# Shaping a minibinder against a SinR family protein

The target is a bacterial SinR family protein, or possibly one domain of it. Its binding site combines strand residues, including an aromatic phenylalanine, with largely polar loops and the polar side of a helix.

Target sequence: MTVYCVSYDLNKHGQNYGALYQELKNSFSWAHPLDSTWLISTSESAQQLTNRLRSHLDNNDTLLVIKVTSDYAGWLNQEQWNWLRNNI

The binder is a 91-residue helical minibinder that faces this site with its second and third helices.

Starting design: SNNYNSREGRRRAKRYIRMAKRLIRDVKRALREGKHLSGEERQELRDILDSAEKELKALREYLDKPIKKQKLKNLEKMIKRQIKELKEITA

Structure prediction before any mutation:
């Protein structure tokens, strides 16, 4: 599996986050450490994941998908650190 | 518990291994026999092939290990989604 950091900026269109959240959770494994940032474990390429998520976004929204490597650091809770250790 | 026992997990993993192997075979055939596939469609098929091979590897690693029910369901959904995508590309 490959781990991606997924970040988005959703403009002021109605609170349609539910569909996007369900699609992010429709992955092999996931964590949601920040309001607009997810960690996704999947077999997909970055492009496949982007295509799957874009179907829930408007033209004014922004989406970024970047592969996570072993060189990461942060200030996270224990559950989030456990997720990273088990998936990267 | 959140896990299948080892016998049930192994049975389910073997079923999905067969599905993933069929998907891989069908994608390889589509790449060989594609008559009117665009460059973008060929790249989509190569991506499906790569992801299906990763899913097959994950299933094989879990043959002798407990697997969480949700993780196995997630692999099933990923494989089924790719089967649908293959059909749409080659329709």
């Amino acid at each position: 599996m490959t781990v991606y950091c997924v970040s988005y900026d959703l403009n002021k269109h109605g609170q349609n986050y539910g569909a996007l959240y369900q699609e992010l959770k429709n992955s092999f494994s996931w964590a949601h450490p920040l309001d607009s940032t997810w960690l996704i474990s999947t077999s997909e390429s970055a492009q496949q994941l982007t295509n799957r998520l874009r179907s829930h976004l408007d033209n004014n929204d922004t989406l970024l998908v970047i592969k996570v490597t072993s060189d990461y650091a942060g200030w996270l809770n224990q559950e989030q650190w456990n997720w990273l250790r088990n998936n990267i | 518990s959140n896990n299948y026992n080892s016998r049930e997990g192994r049975r389910r993993a073997k079923r999905y291994i067969r599905m993933a192997k069929r998907l891989i075979r069908d994608v390889k055939r589509a790449l060989r026999e594609g008559k009117h596939l665009s460059g973008e469609e060929r790249q989509e098929l190569r991506d499906i092939l790569d992801s299906a091979e990763k899913e097959l590897k994950a299933l094989r690693e879990y043959l002798d290990k407990p697997i969480k029910k949700q993780k196995l369901k997630n692999l099933e959904k990923m494989i089924k989604r790719q089967i649908k995508e293959l059909k749409e590309i080659t329709a």

All structures and binding changes described here come from computer prediction, and none is measured.

## 1. Ile48Phe

What does Ile48Phe do in the binder's second helix? Predicted binding is sharply reduced. Isoleucine only grazes target Gln48, and with phenylalanine the binder cannot be placed reliably. A rigid ring may fit poorly at this edge of the interface.

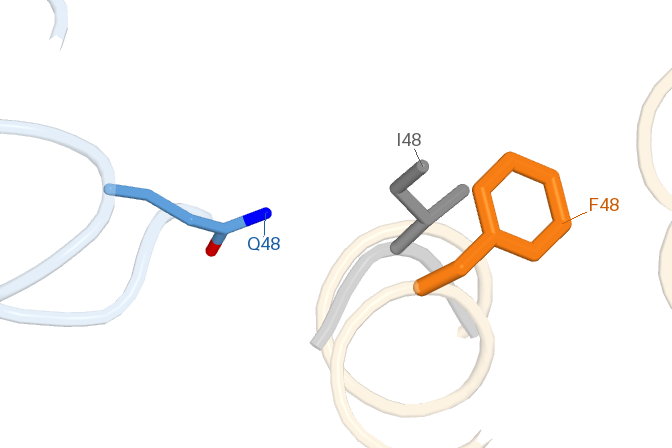
Ile48Phe laid onto the earlier pose, with the old side chain gray, the new one orange and target Gln48 blue. Only one of the repeated predictions is pictured each time, with dashes for its possible hydrogen bonds; the discussion ignores those that don't recur across predictions.

## 2. Ile83Lys

How does Ile83Lys fare in the third helix? It comes out behind in the prediction. Neither side chain steadily touches the target, and binder Met78 even gains contact with target Ser27, so the contacts do not explain the loss.

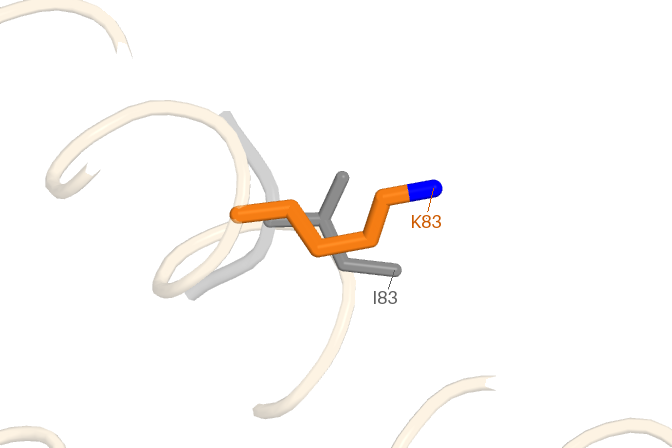
Ile83Lys, with no target residue near enough to draw.

## 3. Lys54Tyr, Asn74Gln and Arg81Asp

What follows from combining Lys54Tyr, Asn74Gln and Arg81Asp across both contacting helices? The variant falls far behind in the prediction, with no dependable pose. Originally, binder Lys54 hydrogen-bonds to target Thr2, Asn74 to the backbone of target Ser27 and Phe28, and Arg81 forms a salt bridge with target Glu44. Aspartate could repel that glutamate, but no single mutation can be blamed.

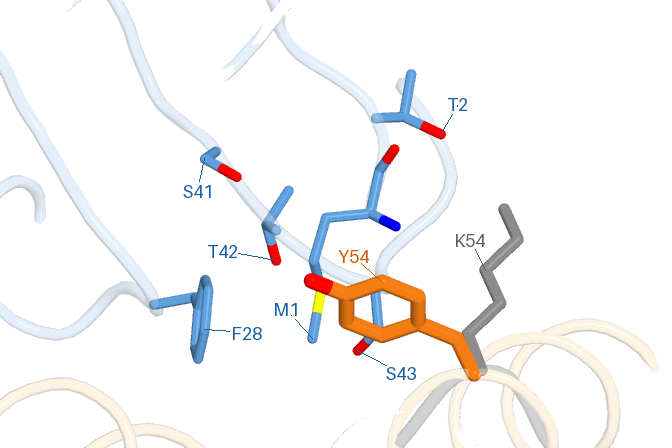
Lys54Tyr laid onto the earlier pose, near target Thr2, Phe28 and Ser43.

## 4. Lys54Val, Arg60Lys and Lys80Ala

What about Lys54Val, Arg60Lys and Lys80Ala together? Predicted binding is essentially unchanged. Valine loses the hydrogen bond to target Thr2 but rests against target Met1 and Ser43, so packing may compensate. Binder positions 60 and 80 make no lasting target contact before or after.

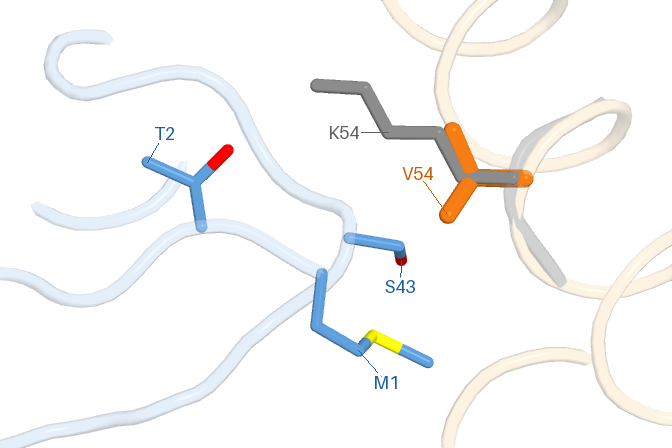
Lys54Val beside target Met1, Thr2 and Ser43.

## 5. Ile48Tyr

How does Ile48Tyr compare with the best design so far? It is predicted to destabilize the complex. Tyrosine, like isoleucine, merely brushes target Gln48, so contacts offer no explanation, although both aromatic replacements have now fared poorly.

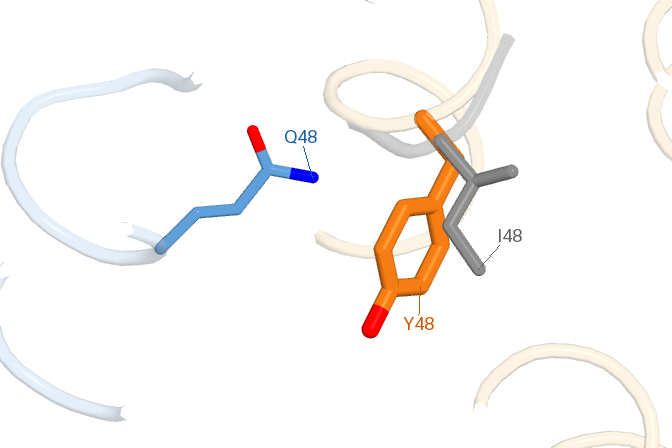
Ile48Tyr beside target Gln48.

## 6. Gln82Val

What happens with Gln82Val in the third helix? Predicted binding drops steeply. Glutamine only skims target Ser43, yet valine leaves the binder's placement uncertain. This position may need a side chain that can hydrogen-bond with its polar surroundings.

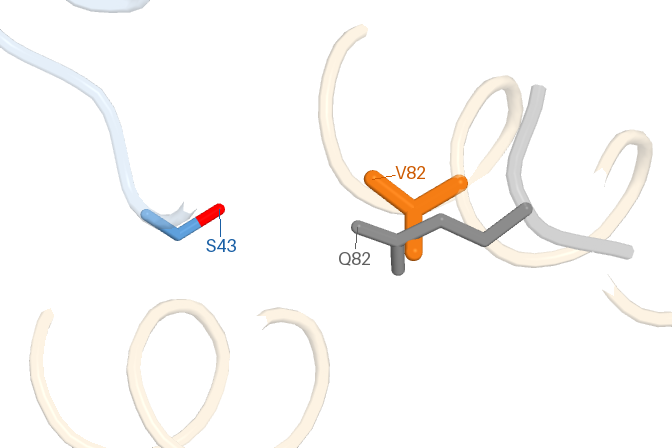
Gln82Val laid onto the earlier pose, near target Ser43.

## 7. Ile48Met

Where does Ile48Met land? It draws about level in the prediction, and the starting design stays. Contact with target Gln48 remains marginal, suggesting that a flexible aliphatic chain is accommodated more easily than a ring.

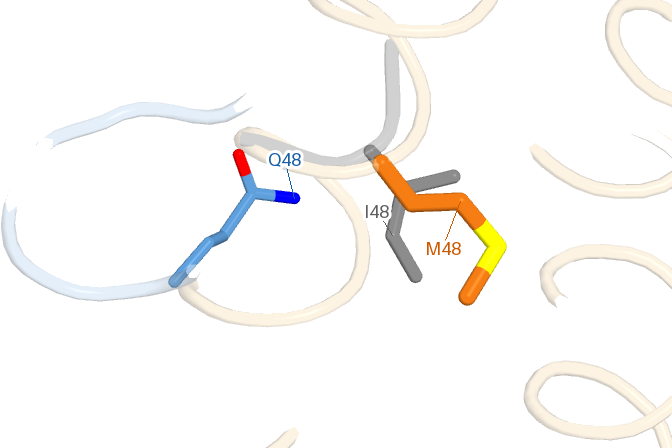
Ile48Met near target Gln48.

## 8. Ile67Met

What does Ile67Met do in the loop between the contacting helices? It comes out ahead in the prediction and is carried forward. Isoleucine has no steady target contact, whereas methionine lies against target Phe28. Its flexible, sulfur-containing chain suits an aromatic ring, which may outweigh the lost packing of binder Asn74 against target Ser27.

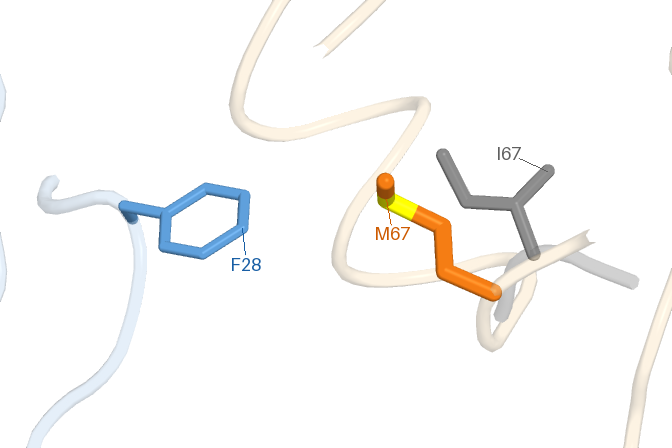
Ile67Met beside target Phe28.

## 9. Asp47Phe, Leu75Arg and Met78Gly

How do Asp47Phe, Leu75Arg and Met78Gly fare together? They are predicted to destabilize the complex severely, and no reliable arrangement emerges. Beforehand, binder Asp47 touches target Gln48, while binder Leu75 and Met78 both cover target Phe28. A charged arginine and a glycine plausibly dismantle that hydrophobic patch, though the individual effects cannot be separated.

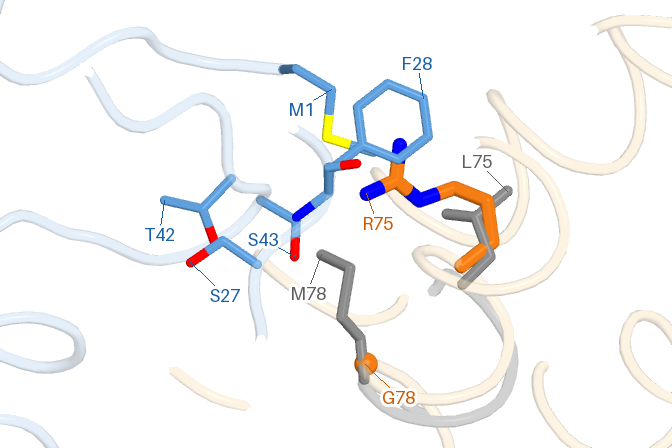
Met78Gly and Leu75Arg laid onto the earlier pose, near target Met1, Phe28, Thr42 and Ser43.

## 10. Asp47Pro

What is the effect of Asp47Pro in the second helix? Predicted binding is greatly reduced. Aspartate meets target Gln48 through packing and a backbone hydrogen bond, whereas the proline variant has no trustworthy pose. Proline lacks a backbone amide hydrogen and may distort the helix.

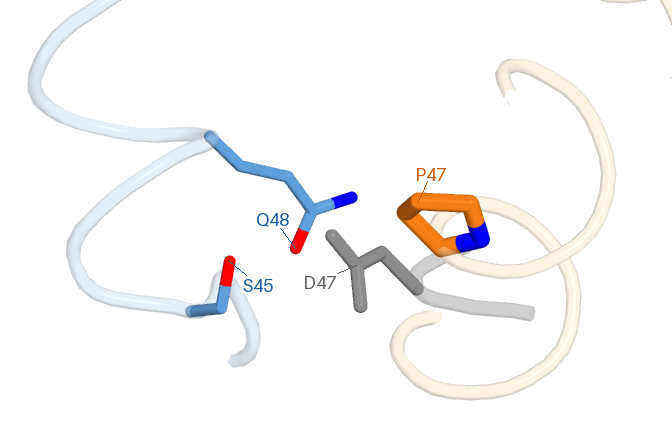
Asp47Pro near target Ser45 and Gln48.

## 11. Ala58Phe

What does Ala58Phe change, farther along that helix? Predicted binding holds about steady, and alanine stays. Alanine scarcely reaches target Met1, while phenylalanine presses against target Met1 and Phe28. However, binder Lys54 loses its bond to target Thr2 and binder Met67 leaves the target's ring, so gains and losses may cancel.

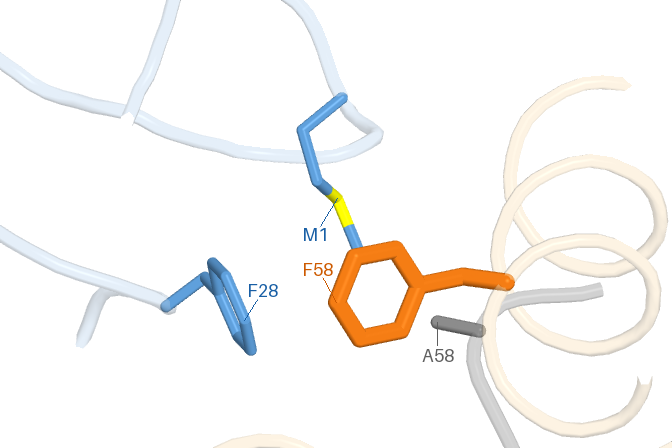
Ala58Phe beside target Met1 and Phe28.

## 12. Gln82Lys

How does the complex respond to Gln82Lys? The variant comes out far behind in the prediction. Glutamine's faint contact with target Ser43 gives way to an uncertain pose. Since valine also fares badly, the position may prefer a neutral amide.

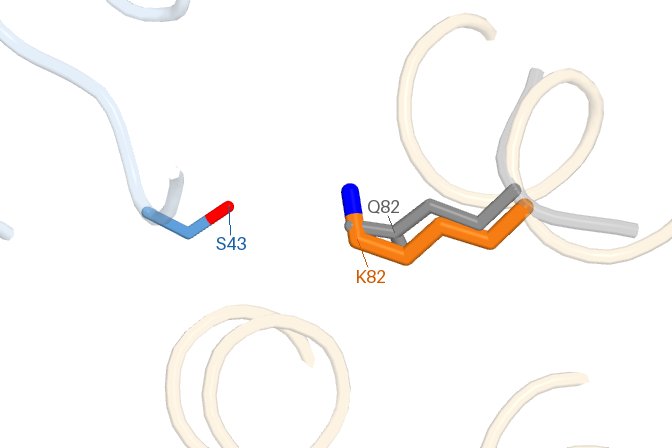
Gln82Lys near target Ser43.

## 13. Met67Trp

What comes of Met67Trp in the loop? The prediction is roughly a tie, so methionine remains. Both residues touch target Phe28, but with tryptophan, binder Asn74 and Met78 lose that ring, and the asparagine shifts toward target Lys25, Asn26 and Ser27. The added bulk seems only to redistribute contacts.

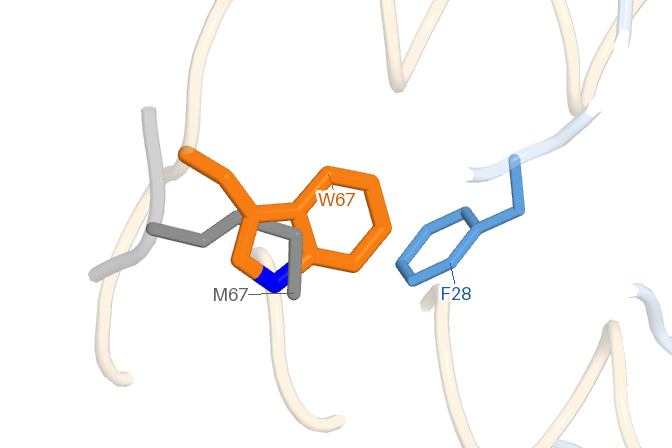
Met67Trp beside target Phe28.

## 14. Asp47Asn

Does Asp47Asn, which swaps an acid for an amide, make a difference? Predicted binding is reduced. Asparagine still sits against target Gln48, but the backbone hydrogen bond is gone. The negative charge may matter, although aspartate forms no salt bridge with the target.

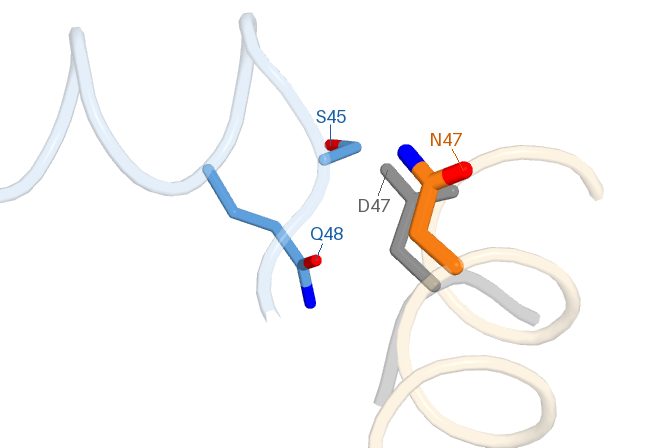
Asp47Asn beside target Ser45 and Gln48.

## 15. Asp47Glu, Ile48Val and Lys71Leu

Where do Asp47Glu, Ile48Val and Lys71Leu leave the design? Predicted binding is about unchanged, and none is kept. Glutamate retains packing against target Gln48 without the backbone bond, valine grazes the same residue, and leucine replaces lysine against target Phe28. Binder Ser51 gains hydrogen bonds to target Ser43 and Gln48, while binder Asn74 loses its bond to target Ser27. This fits a preference for an acid at binder position 47, though the accompanying mutations could mask a cost.

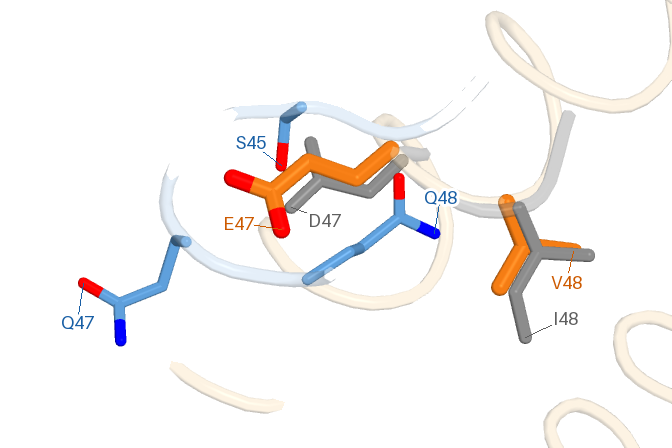
Asp47Glu and Ile48Val near target Ser45, Gln47 and Gln48.

## 16. Lys71Gln, Met78Leu and Gln82Asn

What do Lys71Gln, Met78Leu and Gln82Asn do along the third helix? Together they are predicted to stabilize the complex, and all join Met67 in the best design so far. Binder Gln71 keeps lysine's packing against target Phe28 and adds a hydrogen bond to its backbone. Binder Leu78 meets target Glu44 and Arg52, where methionine touched target Met1, Phe28, Thr42 and Ser43. Binder Asn82 trades a glancing contact with target Ser43 for a hydrogen bond to target Gln48.

Elsewhere, binder Ser51 now hydrogen-bonds to target Ser43, and binder Asn74 lets go of target Phe28. Better polar pairing may explain the gain, but the credit belongs to the set.

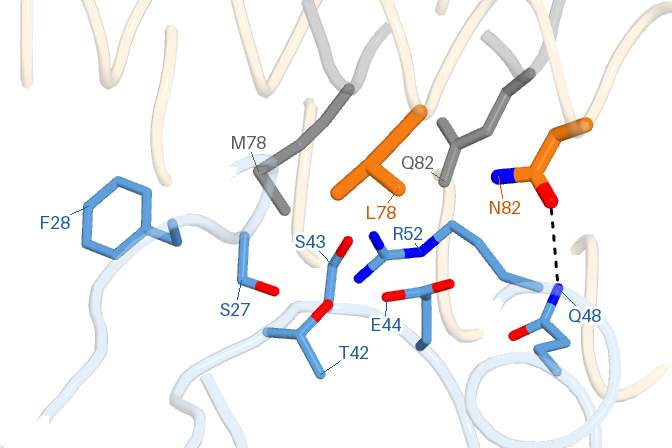
Met78Leu and Gln82Asn near target Phe28, Ser43, Glu44, Gln48 and Arg52.

## 17. Asn74Val

How does Asn74Val play out in the same helix? Predicted binding is improved, and valine is kept. Asparagine's hydrogen bonds to the backbone of target Lys25 and Ser27 disappear, as does the bond from binder Lys77 to target Asn26, while packing against target Asn26 and Ser27 persists. Polar groups must shed water to pair up, so valine may fill this space at lower cost.

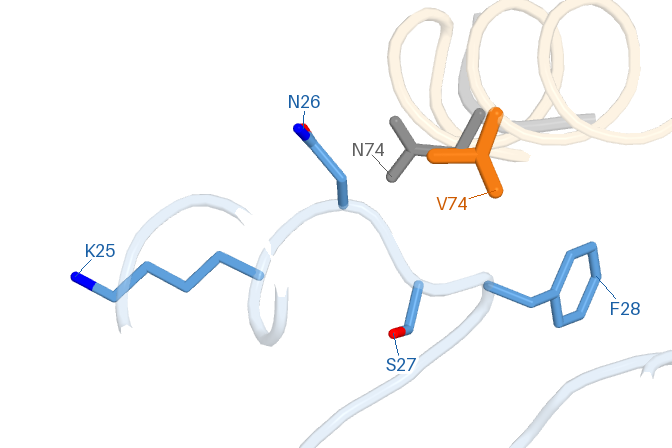
Asn74Val beside target Lys25, Asn26, Ser27 and Phe28.

## 18. Met67Ile

What if Met67Ile restores the original loop residue? Predicted binding hardly moves, and methionine stays. Isoleucine now reaches target Phe28 too, which suggests that methionine's earlier advantage depends on the surrounding interface.

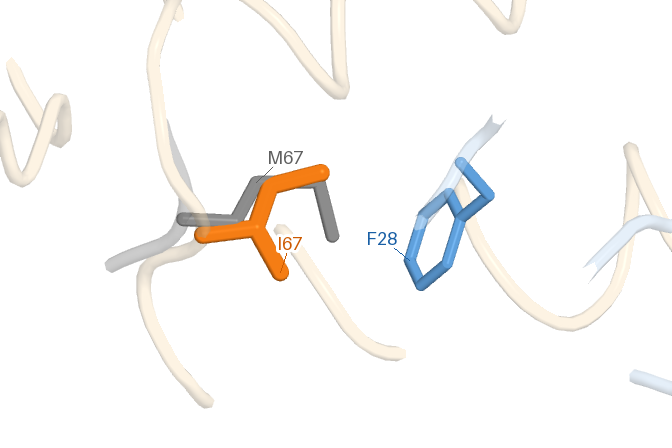
Met67Ile beside target Phe28.

## What this target wants from a binder

The best design overall comes from trial 17. It carries Ile67Met, Lys71Gln, Asn74Val, Met78Leu and Gln82Asn, and comes out far ahead of the start in the prediction, with a confidently modelled interface.

Final design: SNNYNSREGRRRAKRYIRMAKRLIRDVKRALREGKHLSGEERQELRDILDSAEKELKALREYLDKPMKKQQLKVLEKLIKRNIKELKEITA

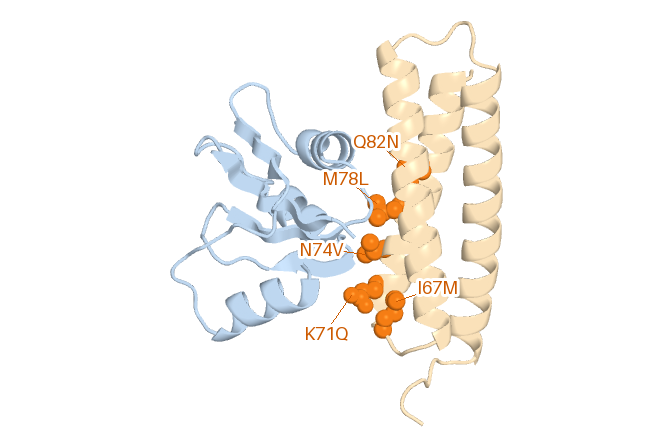
The final complex, with the target pale blue, the binder pale orange and side chains that differ from the start as orange spheres.

The predictions favor surrounding target Phe28 with hydrophobic side chains at binder positions 67 and 75, alongside a Gln71 that also bonds to its backbone. They favor a compact valine at binder position 74 against target Asn26 and Ser27. Binder Leu78 and Arg81 extend the packing to target Glu44 and Arg52, respectively.

The rest of the favored interface is polar. Binder Asp47 hydrogen-bonds to target Ser45, binder Ser51 and Glu55 to target Ser43, binder Lys54 to target Thr2, and binder Asn82 to target Gln48. An acid appears to suit binder position 47, and a neutral amide position 82.

Within the binder, the predictions disfavor proline or asparagine at 47, aromatic rings at 48, valine or lysine at 82, and lysine at 83. Larger rings at 58 or 67 bring no predicted gain, so a new contact should be weighed against those it displaces.